# A nanobody against a ureidoglycine aminohydrolase cupin domain

This site poses a problem of mixed chemistry. Acidic and basic side chains lie among small hydrophobic residues and glycine-containing loops, so a binder must cover nonpolar surface without stranding charges or backbone groups that water would otherwise satisfy. The target is an (S)-ureidoglycine aminohydrolase cupin domain-containing protein from Hyphomicrobiales, and the binder is a 124-residue nanobody.

Target sequence: MQTNLLTFSLEGVAPRLDAPGERRLAGDPQFRIWNLERAADGRVASGVWETTPGKWRSIYAGKWEFCTIVSGSLTITEDDQEPVVYRVGDSFVIRDGFQGTWEAEEITRKHYVVHLAAPA

Starting nanobody: QVKLEESGGGSVQTGGSLRLTCAASGRTFSIKTMGWFRQAPGKEREFVSGINFNYDLTGYADSVKGRFTISRDNAKNTVDLQMNSLKPEDTAIYYCAASDDDITLGAKEGYDYWGQGTQVTVSS

Here is the predicted structure of the unmutated complex.
Amino acid sequence: MQTNLLTFSLEGVAPRLDAPGERRLAGDPQFRIWNLERAADGRVASGVWETTPGKWRSIYAGKWEFCTIVSGSLTITEDDQEPVVYRVGDSFVIRDGFQGTWEAEEITRKHYVVHLAAPA
Amino acid sequence: QVKLEESGGGSVQTGGSLRLTCAASGRTFSIKTMGWFRQAPGKEREFVSGINFNYDLTGYADSVKGRFTISRDNAKNTVDLQMNSLKPEDTAIYYCAASDDDITLGAKEGYDYWGQGTQVTVSS
Repeated sequence: MQTNLLTFSLEGVAPRLDAPGERRLAGDPQFRIWNLERAADGRVASGVWETTPGKWRSIYAGKWEFCTIVSGSLTITEDDQEPVVYRVGDSFVIRDGFQGTWEAEEITRKHYVVHLAAPA
Repeated sequence: QVKLEESGGGSVQTGGSLRLTCAASGRTFSIKTMGWFRQAPGKEREFVSGINFNYDLTGYADSVKGRFTISRDNAKNTVDLQMNSLKPEDTAIYYCAASDDDITLGAKEGYDYWGQGTQVTVSS
């Protein structure tokens, strides 16, 4: 029977493995992504993201993301702005048009909701 | 460097089907988005379908929705476009594209790598 309540659980869920590639600035960060929910005709995803230490550049083009840090810490610096450090329990939104850097000095995990704009 | 190679193009009659395959080779470990675009004579290259690997999100242009299906196989660097119920308006060169970023699927300017294209011709 289909239900309308989804509890986040990583048990039995294989992560997508990812890395910054050419966007890498320092270290060797490796990403794990557990996609737990898809909605809005495939335009919304929600789940858990984790990185090993490192620094990389990020650009949001047609992408909107809500995040909450669940372990570790994450420094995000938008171009021409001061760095912001997010710790466990902190929440933030990254809007379409963001350009900047992300840095983790320890293994860091966040919960996310991502919206990707519909194709034009 | 990443290389993309399209295959599966050809000629079919209206109502027929074709399956296009895009194979990525080279430094593919950070590809996050792959898509199909097409260009008819005298027109701009336009989005057909795409898939974001990080979030398992797919998208389709309105003109192909319900007729085309994008998928990837167990080898993460290959995507297929199953094209059913083909119409003469689907005649075009079809290009595979890929990005090292989580881009909006139809944002042509966000794709870093492009294939050579494969011709699809749909006759009456």

All structures and binding outcomes here are predictions from modeled interfaces, not measurements. Numbering runs sequentially along each chain rather than following an antibody scheme, and residues belong to the nanobody unless assigned to the target. Each variant is built on and compared with the reference, the best design so far.

## 1. p.Leu105Pro

In CDR3, Leu105 only grazes target Pro119. The predicted effect of p.Leu105Pro on binding is strongly favorable, and this variant becomes the reference.

Pro105 packs against target Pro119. Elsewhere, Phe29 gains contact with target Leu17 and Asp18, and Phe47 with target Ala120, while a few CDR2 contacts lapse. Proline restricts backbone rotation, so it may hold CDR3 in a shape that seats the whole nanobody better.

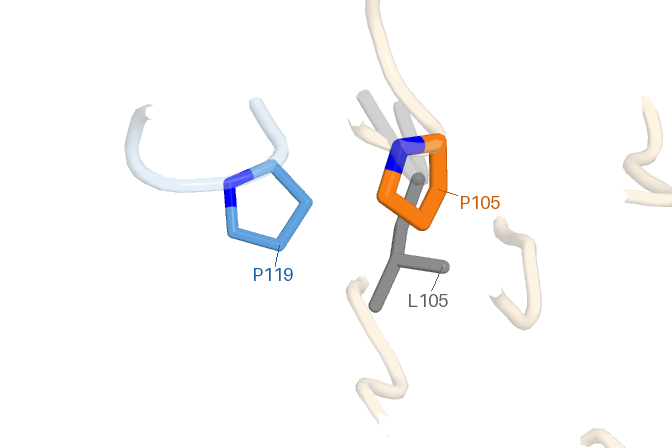
The p.Leu105Pro mutation beside target Pro119, with the old side chain gray, the new one orange and target residues blue. Throughout, dashed lines are the polar contacts of just the one model drawn; some don't hold up in repeat predictions, and the text doesn't count them.

## 2. p.Asn54Leu

Asn54 in CDR2 packs and hydrogen-bonds with target Arg16, and its backbone bonds to target Asn35. The p.Asn54Leu variant is predicted to keep roughly the affinity of the reference, and is not carried forward.

Leu54 makes backbone hydrogen bonds to both target residues. These need no particular side chain, which may explain why the amide is dispensable.

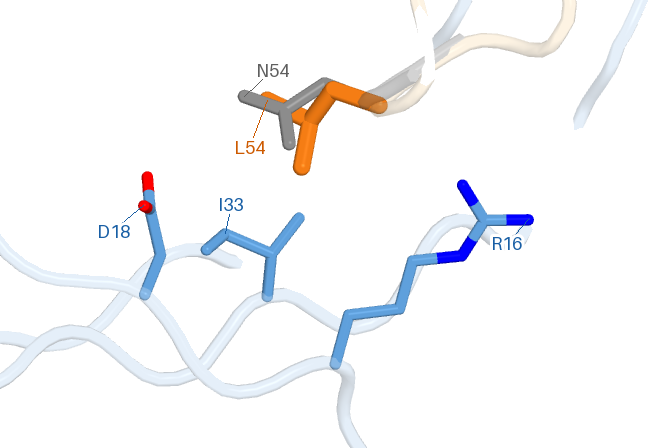
The p.Asn54Leu mutation with target Arg16, Asp18 and Ile33.

## 3. p.Arg27Lys and p.Pro105Phe

Arg27 in CDR1 forms a salt bridge with target Glu22, and Pro105 rests on target Pro119. With both mutations, the binder is expected to bind far less avidly, so the reference stands.

Lys27 keeps the charge but hardly reaches target Glu22. Phe105 still packs on target Pro119, yet Leu57 loses that residue and Phe47 loses target Ala120. Either the missing salt bridge or a less constrained loop could be responsible.

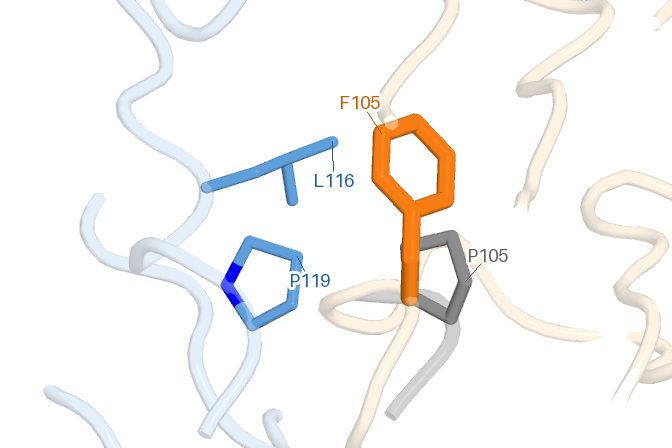
The p.Pro105Phe mutation with target Leu116 and Pro119.

## 4. p.Pro105Leu and p.Glu109Gly

Pro105 lies against target Pro119, while Glu109, also in CDR3, just brushes target Ala61. Once both mutations are in the sequence, predicted affinity is much lower, and neither is kept.

Leu105 again makes only marginal contact, and Gly109 has no stable partner. The Phe29 and Phe47 contacts gained in variant 1 disappear. Undoing the proline probably explains much of the loss, although a flexible glycine may add to it.

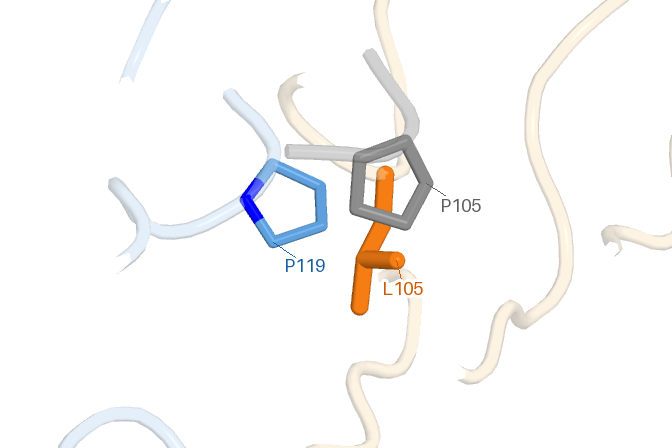
The p.Pro105Leu mutation beside target Pro119.

## 5. p.Arg27His and p.Asp102Thr

Both original residues form salt bridges, Arg27 with target Glu22 and Asp102 in CDR3 with target Lys63. The modeled complex bearing these mutations is likely looser than the reference, which stays.

His27 makes no lasting contact, and Thr102 only skims target Lys63 and Leu116. Losing two charge pairs plausibly explains the decline, but their shares cannot be separated.

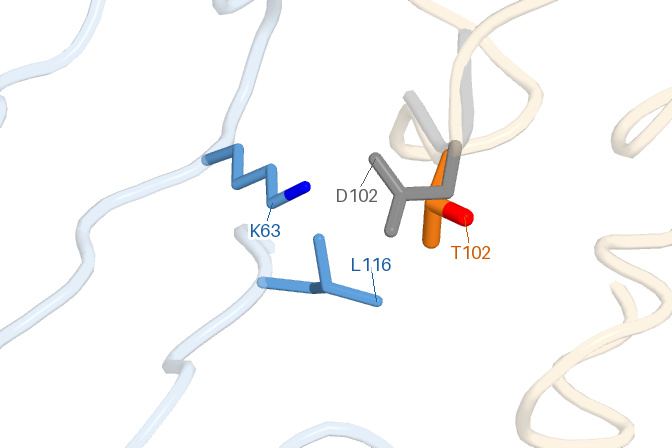
The p.Asp102Thr mutation with target Lys63 and Leu116.

## 6. p.Lys32Val and p.Tyr55Leu

Lys32 in CDR1 pairs with target Asp18 and hydrogen-bonds to the backbone of target Ala19. Tyr55 in CDR2 covers target Asn35, Ala45, Val114 and Leu116. The prediction for this pair is strongly unfavorable, and both are discarded.

Val32 can form neither of lysine's polar interactions. Leu55 retains target Ala45 and Leu116 and adds a backbone bond to target Arg38, but no longer covers target Asn35 or Val114. Asp101 also replaces Asp102 as the partner of target Lys63. Lost charge pairing and reduced coverage may both matter.

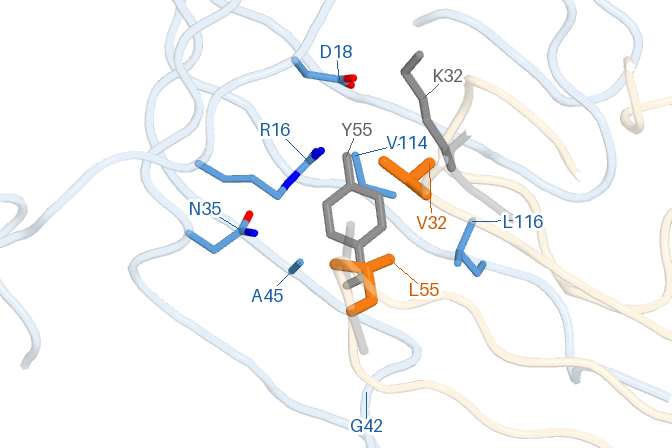
The p.Tyr55Leu and p.Lys32Val mutations with target residues including Asp18, Asn35, Ala45, Val114 and Leu116.

## 7. p.Thr104Pro

Thr104 in CDR3 makes a backbone-to-backbone hydrogen bond with target Ala61, bonds to the backbone of target Ala117, and packs on target Gly62 and Ala117. The p.Thr104Pro variant is predicted to lose a great deal of affinity and is set aside.

Pro104 packs more widely, on target Gly62 and Leu116 through Ala118, but both hydrogen bonds vanish. Proline has neither a backbone NH nor a hydroxyl, and extra packing apparently cannot compensate. A residue that helps at 105 can thus hurt one position away.

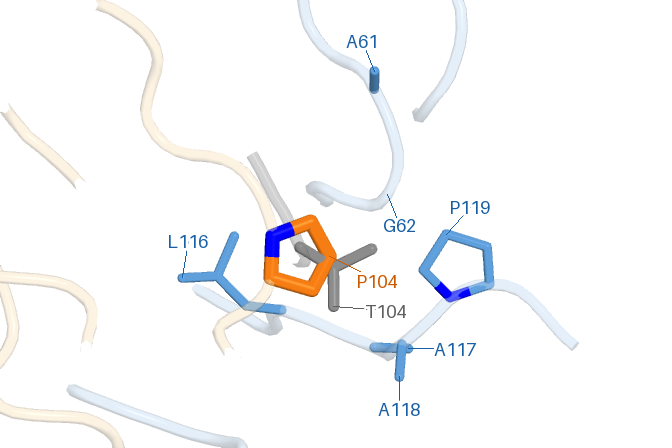
The p.Thr104Pro mutation with target Ala61, Gly62 and Leu116 through Pro119.

## 8. p.Phe53Leu and p.Leu57Glu

In CDR2, Phe53 lightly touches target Arg16, while Leu57 packs against target Gly42, Arg43, Leu116 and Pro119. With these mutations, the model suggests less avid binding, and the reference is retained.

Leu53 remains peripheral. Glu57 forms no salt bridge with target Arg43, and both it and Pro105 lose target Pro119. An unpaired carboxylate on partly nonpolar surface is a plausible cost, though it is not tested alone.

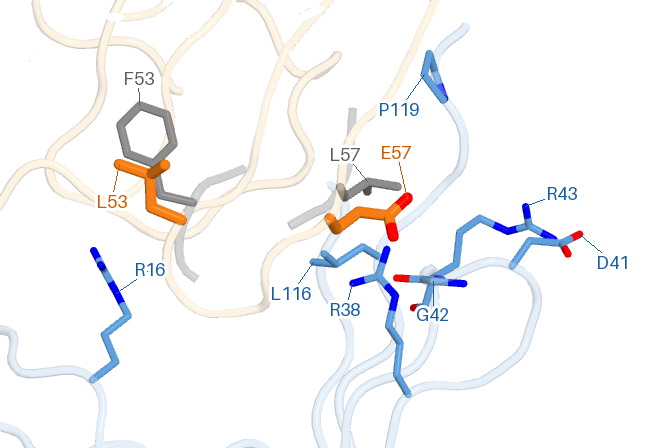
The p.Leu57Glu and p.Phe53Leu mutations with target residues including Arg16, Gly42, Arg43, Leu116 and Pro119.

## 9. p.Ser30Thr and p.Gly106Pro

Ser30 in CDR1 skims target Asp18 through Glu22, and Gly106 in CDR3 grazes target Pro119. Once both are replaced, computed affinity is much lower, so neither mutation stays.

Thr30 packs on target Ala19 and Gly21, and Pro106 on target Pro119. However, Phe47, Leu57 and Thr104 each lose a contact near the target's C-terminus. Proline may force a backbone shape that disturbs its neighbors, but the threonine cannot be excluded as a cause.

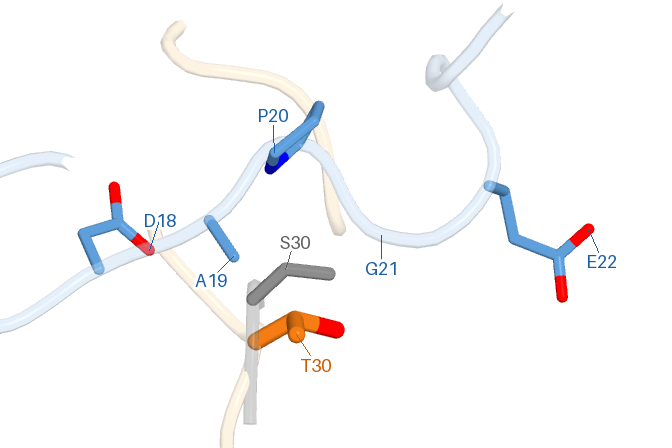
The p.Ser30Thr mutation alongside target Asp18 through Glu22.

## 10. p.Asp100Tyr and p.Thr104Ser

Asp100 in CDR3 packs against target Arg23, and Thr104 bonds to the backbones of target Ala61 and Ala117. The complex bearing both mutations is predicted to be tighter, making this the new reference.

Tyr100 spans target Glu22 and Arg23, while Ser104 preserves threonine's contacts. Ser30 also gains a bond to the backbone of target Ala19. An aromatic ring lying across two long side chains is an appealing explanation, although serine may contribute.

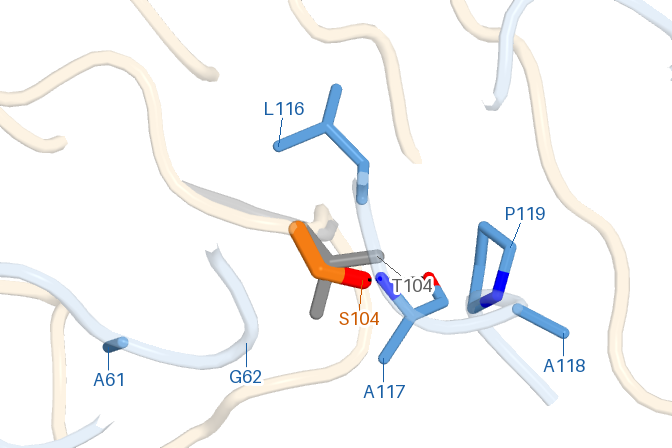
The p.Thr104Ser mutation with target Ala61, Gly62 and Leu116 through Pro119.

## 11. p.Asn54Gly and p.Glu109Arg

Asn54 now hydrogen-bonds to target Arg16 and Asp18, and through its backbone to target Asn35. Glu109 packs on target Ala61, near the like charge of target Asp96. The predicted effect of the pair is negligible, leaving the reference in place.

Gly54 keeps only the backbone bond, and Arg109 approaches target Asp96 without forming a salt bridge. The effects could cancel, but variant 2 also suggests that the side chain at 54 matters little.

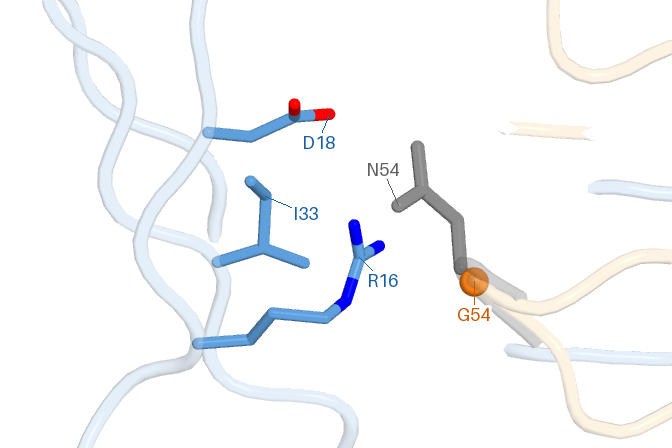
The p.Asn54Gly mutation with target Arg16, Asp18 and Ile33.

## 12. p.Phe53Tyr

In this reference, the backbone of Phe53 hydrogen-bonds to target Arg16. The p.Phe53Tyr variant is expected to retain about the same affinity and is not adopted.

Tyr53 makes only glancing contact with target Arg16, and its hydroxyl finds no target partner. This position probably contributes little directly.

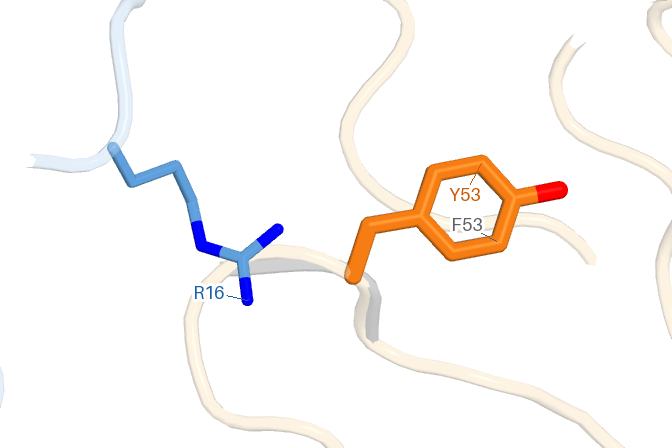
The p.Phe53Tyr mutation beside target Arg16.

## 13. p.Ser30Asp and p.Ser104Glu

Ser30 bonds to the backbone of target Ala19, and Ser104 to those of target Ala61 and Ala117. With both mutations, the binder is predicted to bind more avidly, and it becomes the reference.

Glu104 loses the bond to target Ala117 but keeps the one to target Ala61, adds a salt bridge with target Arg43, and extends its packing to target Leu116 and Ala118. Asp30 packs on target Gly21 and bonds to the backbone of target Glu22, despite their like charges. The salt bridge may drive the gain, but neither mutation is isolated.

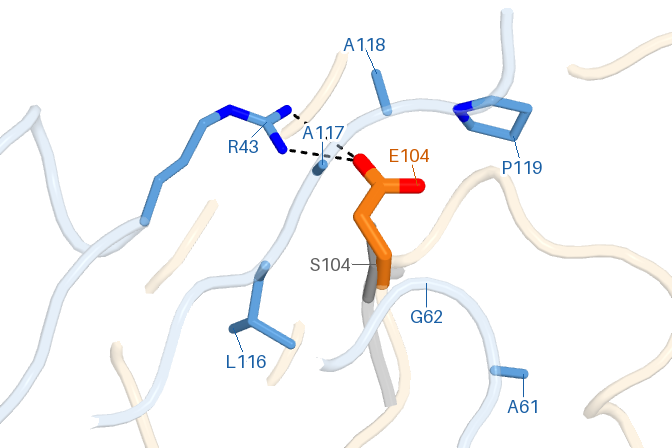
The p.Ser104Glu mutation with target Arg43, Ala61, Gly62 and Leu116 through Pro119.

## 14. p.Ile103Ser and p.Gly110Pro

In CDR3, Ile103 packs on target Ala61, which Gly110 just touches. Once these mutations are present, modeled affinity falls sharply, and the reference remains.

Ser103 bonds to the backbones of target Ile59 and Ala61, while Pro110 packs on target Ala61 and makes a backbone bond to target Arg23. Meanwhile, Arg27 loses its salt bridge and Asp30 its hydrogen bond to target Glu22. The new bonds may not repay that disruption and the loss of isoleucine's nonpolar bulk.

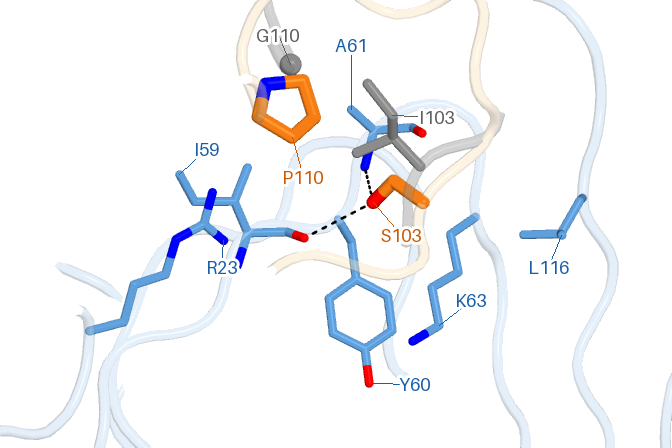
The p.Ile103Ser and p.Gly110Pro mutations with target residues including Arg23, Ile59 and Ala61.

## 15. p.Tyr55Ile and p.Glu104Asp

Tyr55 covers target Ala45, Val114 and Leu116, and Glu104 pairs with target Arg43. The complex carrying both mutations is predicted to be far looser, so both are dropped.

Asp104 preserves glutamate's contacts and adds a bond to the backbone of target Ala118. Ile55 gains a backbone bond to target Arg38 but packs only on target Leu116. Together with variant 6, this points to the lost ring, although tyrosine is never replaced alone.

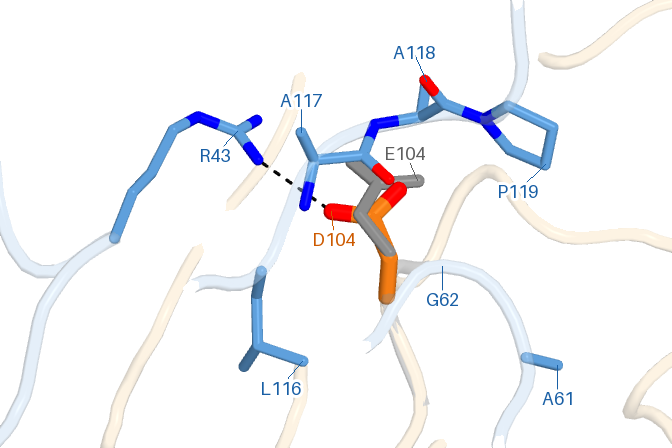
The p.Glu104Asp mutation with target Arg43, Ala61, Gly62 and Leu116 through Pro119.

## The final design

Variant 13 is the best overall, carrying p.Ser30Asp, p.Asp100Tyr, p.Thr104Glu (by way of serine) and p.Leu105Pro. Its interface is modeled with confidence, and its predicted binding is far stronger than that of the starting nanobody.

Final sequence: QVKLEESGGGSVQTGGSLRLTCAASGRTFDIKTMGWFRQAPGKEREFVSGINFNYDLTGYADSVKGRFTISRDNAKNTVDLQMNSLKPEDTAIYYCAASYDDIEPGAKEGYDYWGQGTQVTVSS

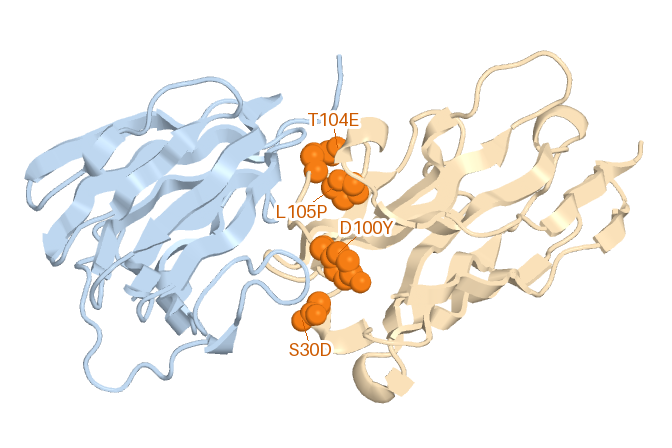
The whole final complex, with the target pale blue, the binder pale orange and side chains that differ from the start as orange spheres.

## What this target wants from a binder

The clearest evidence, from single mutations, concerns CDR3. The predictions favor proline at 105 and a residue at 104 that preserves the backbone bond to target Ala61. Glutamate does this while also reaching target Arg43.

Paired mutations give more tentative guidance. The predictions favor tyrosine at 55 over target Ala45, Val114 and Leu116, nonpolar residues at 57 and 103, and tyrosine at 100 across target Glu22 and Arg23. They also favor keeping Arg27, Lys32 and Asp102 paired with target Glu22, Asp18 and Lys63, respectively. Aspartate is accommodated at 30, and positions 53 and 54 appear tolerant.

The predictions argue against proline at 104 and, less certainly, at 106 or 110, as well as against a smaller side chain at 55 or an acid at 57. Throughout, a new local contact is a poor guide if established contacts are lost elsewhere.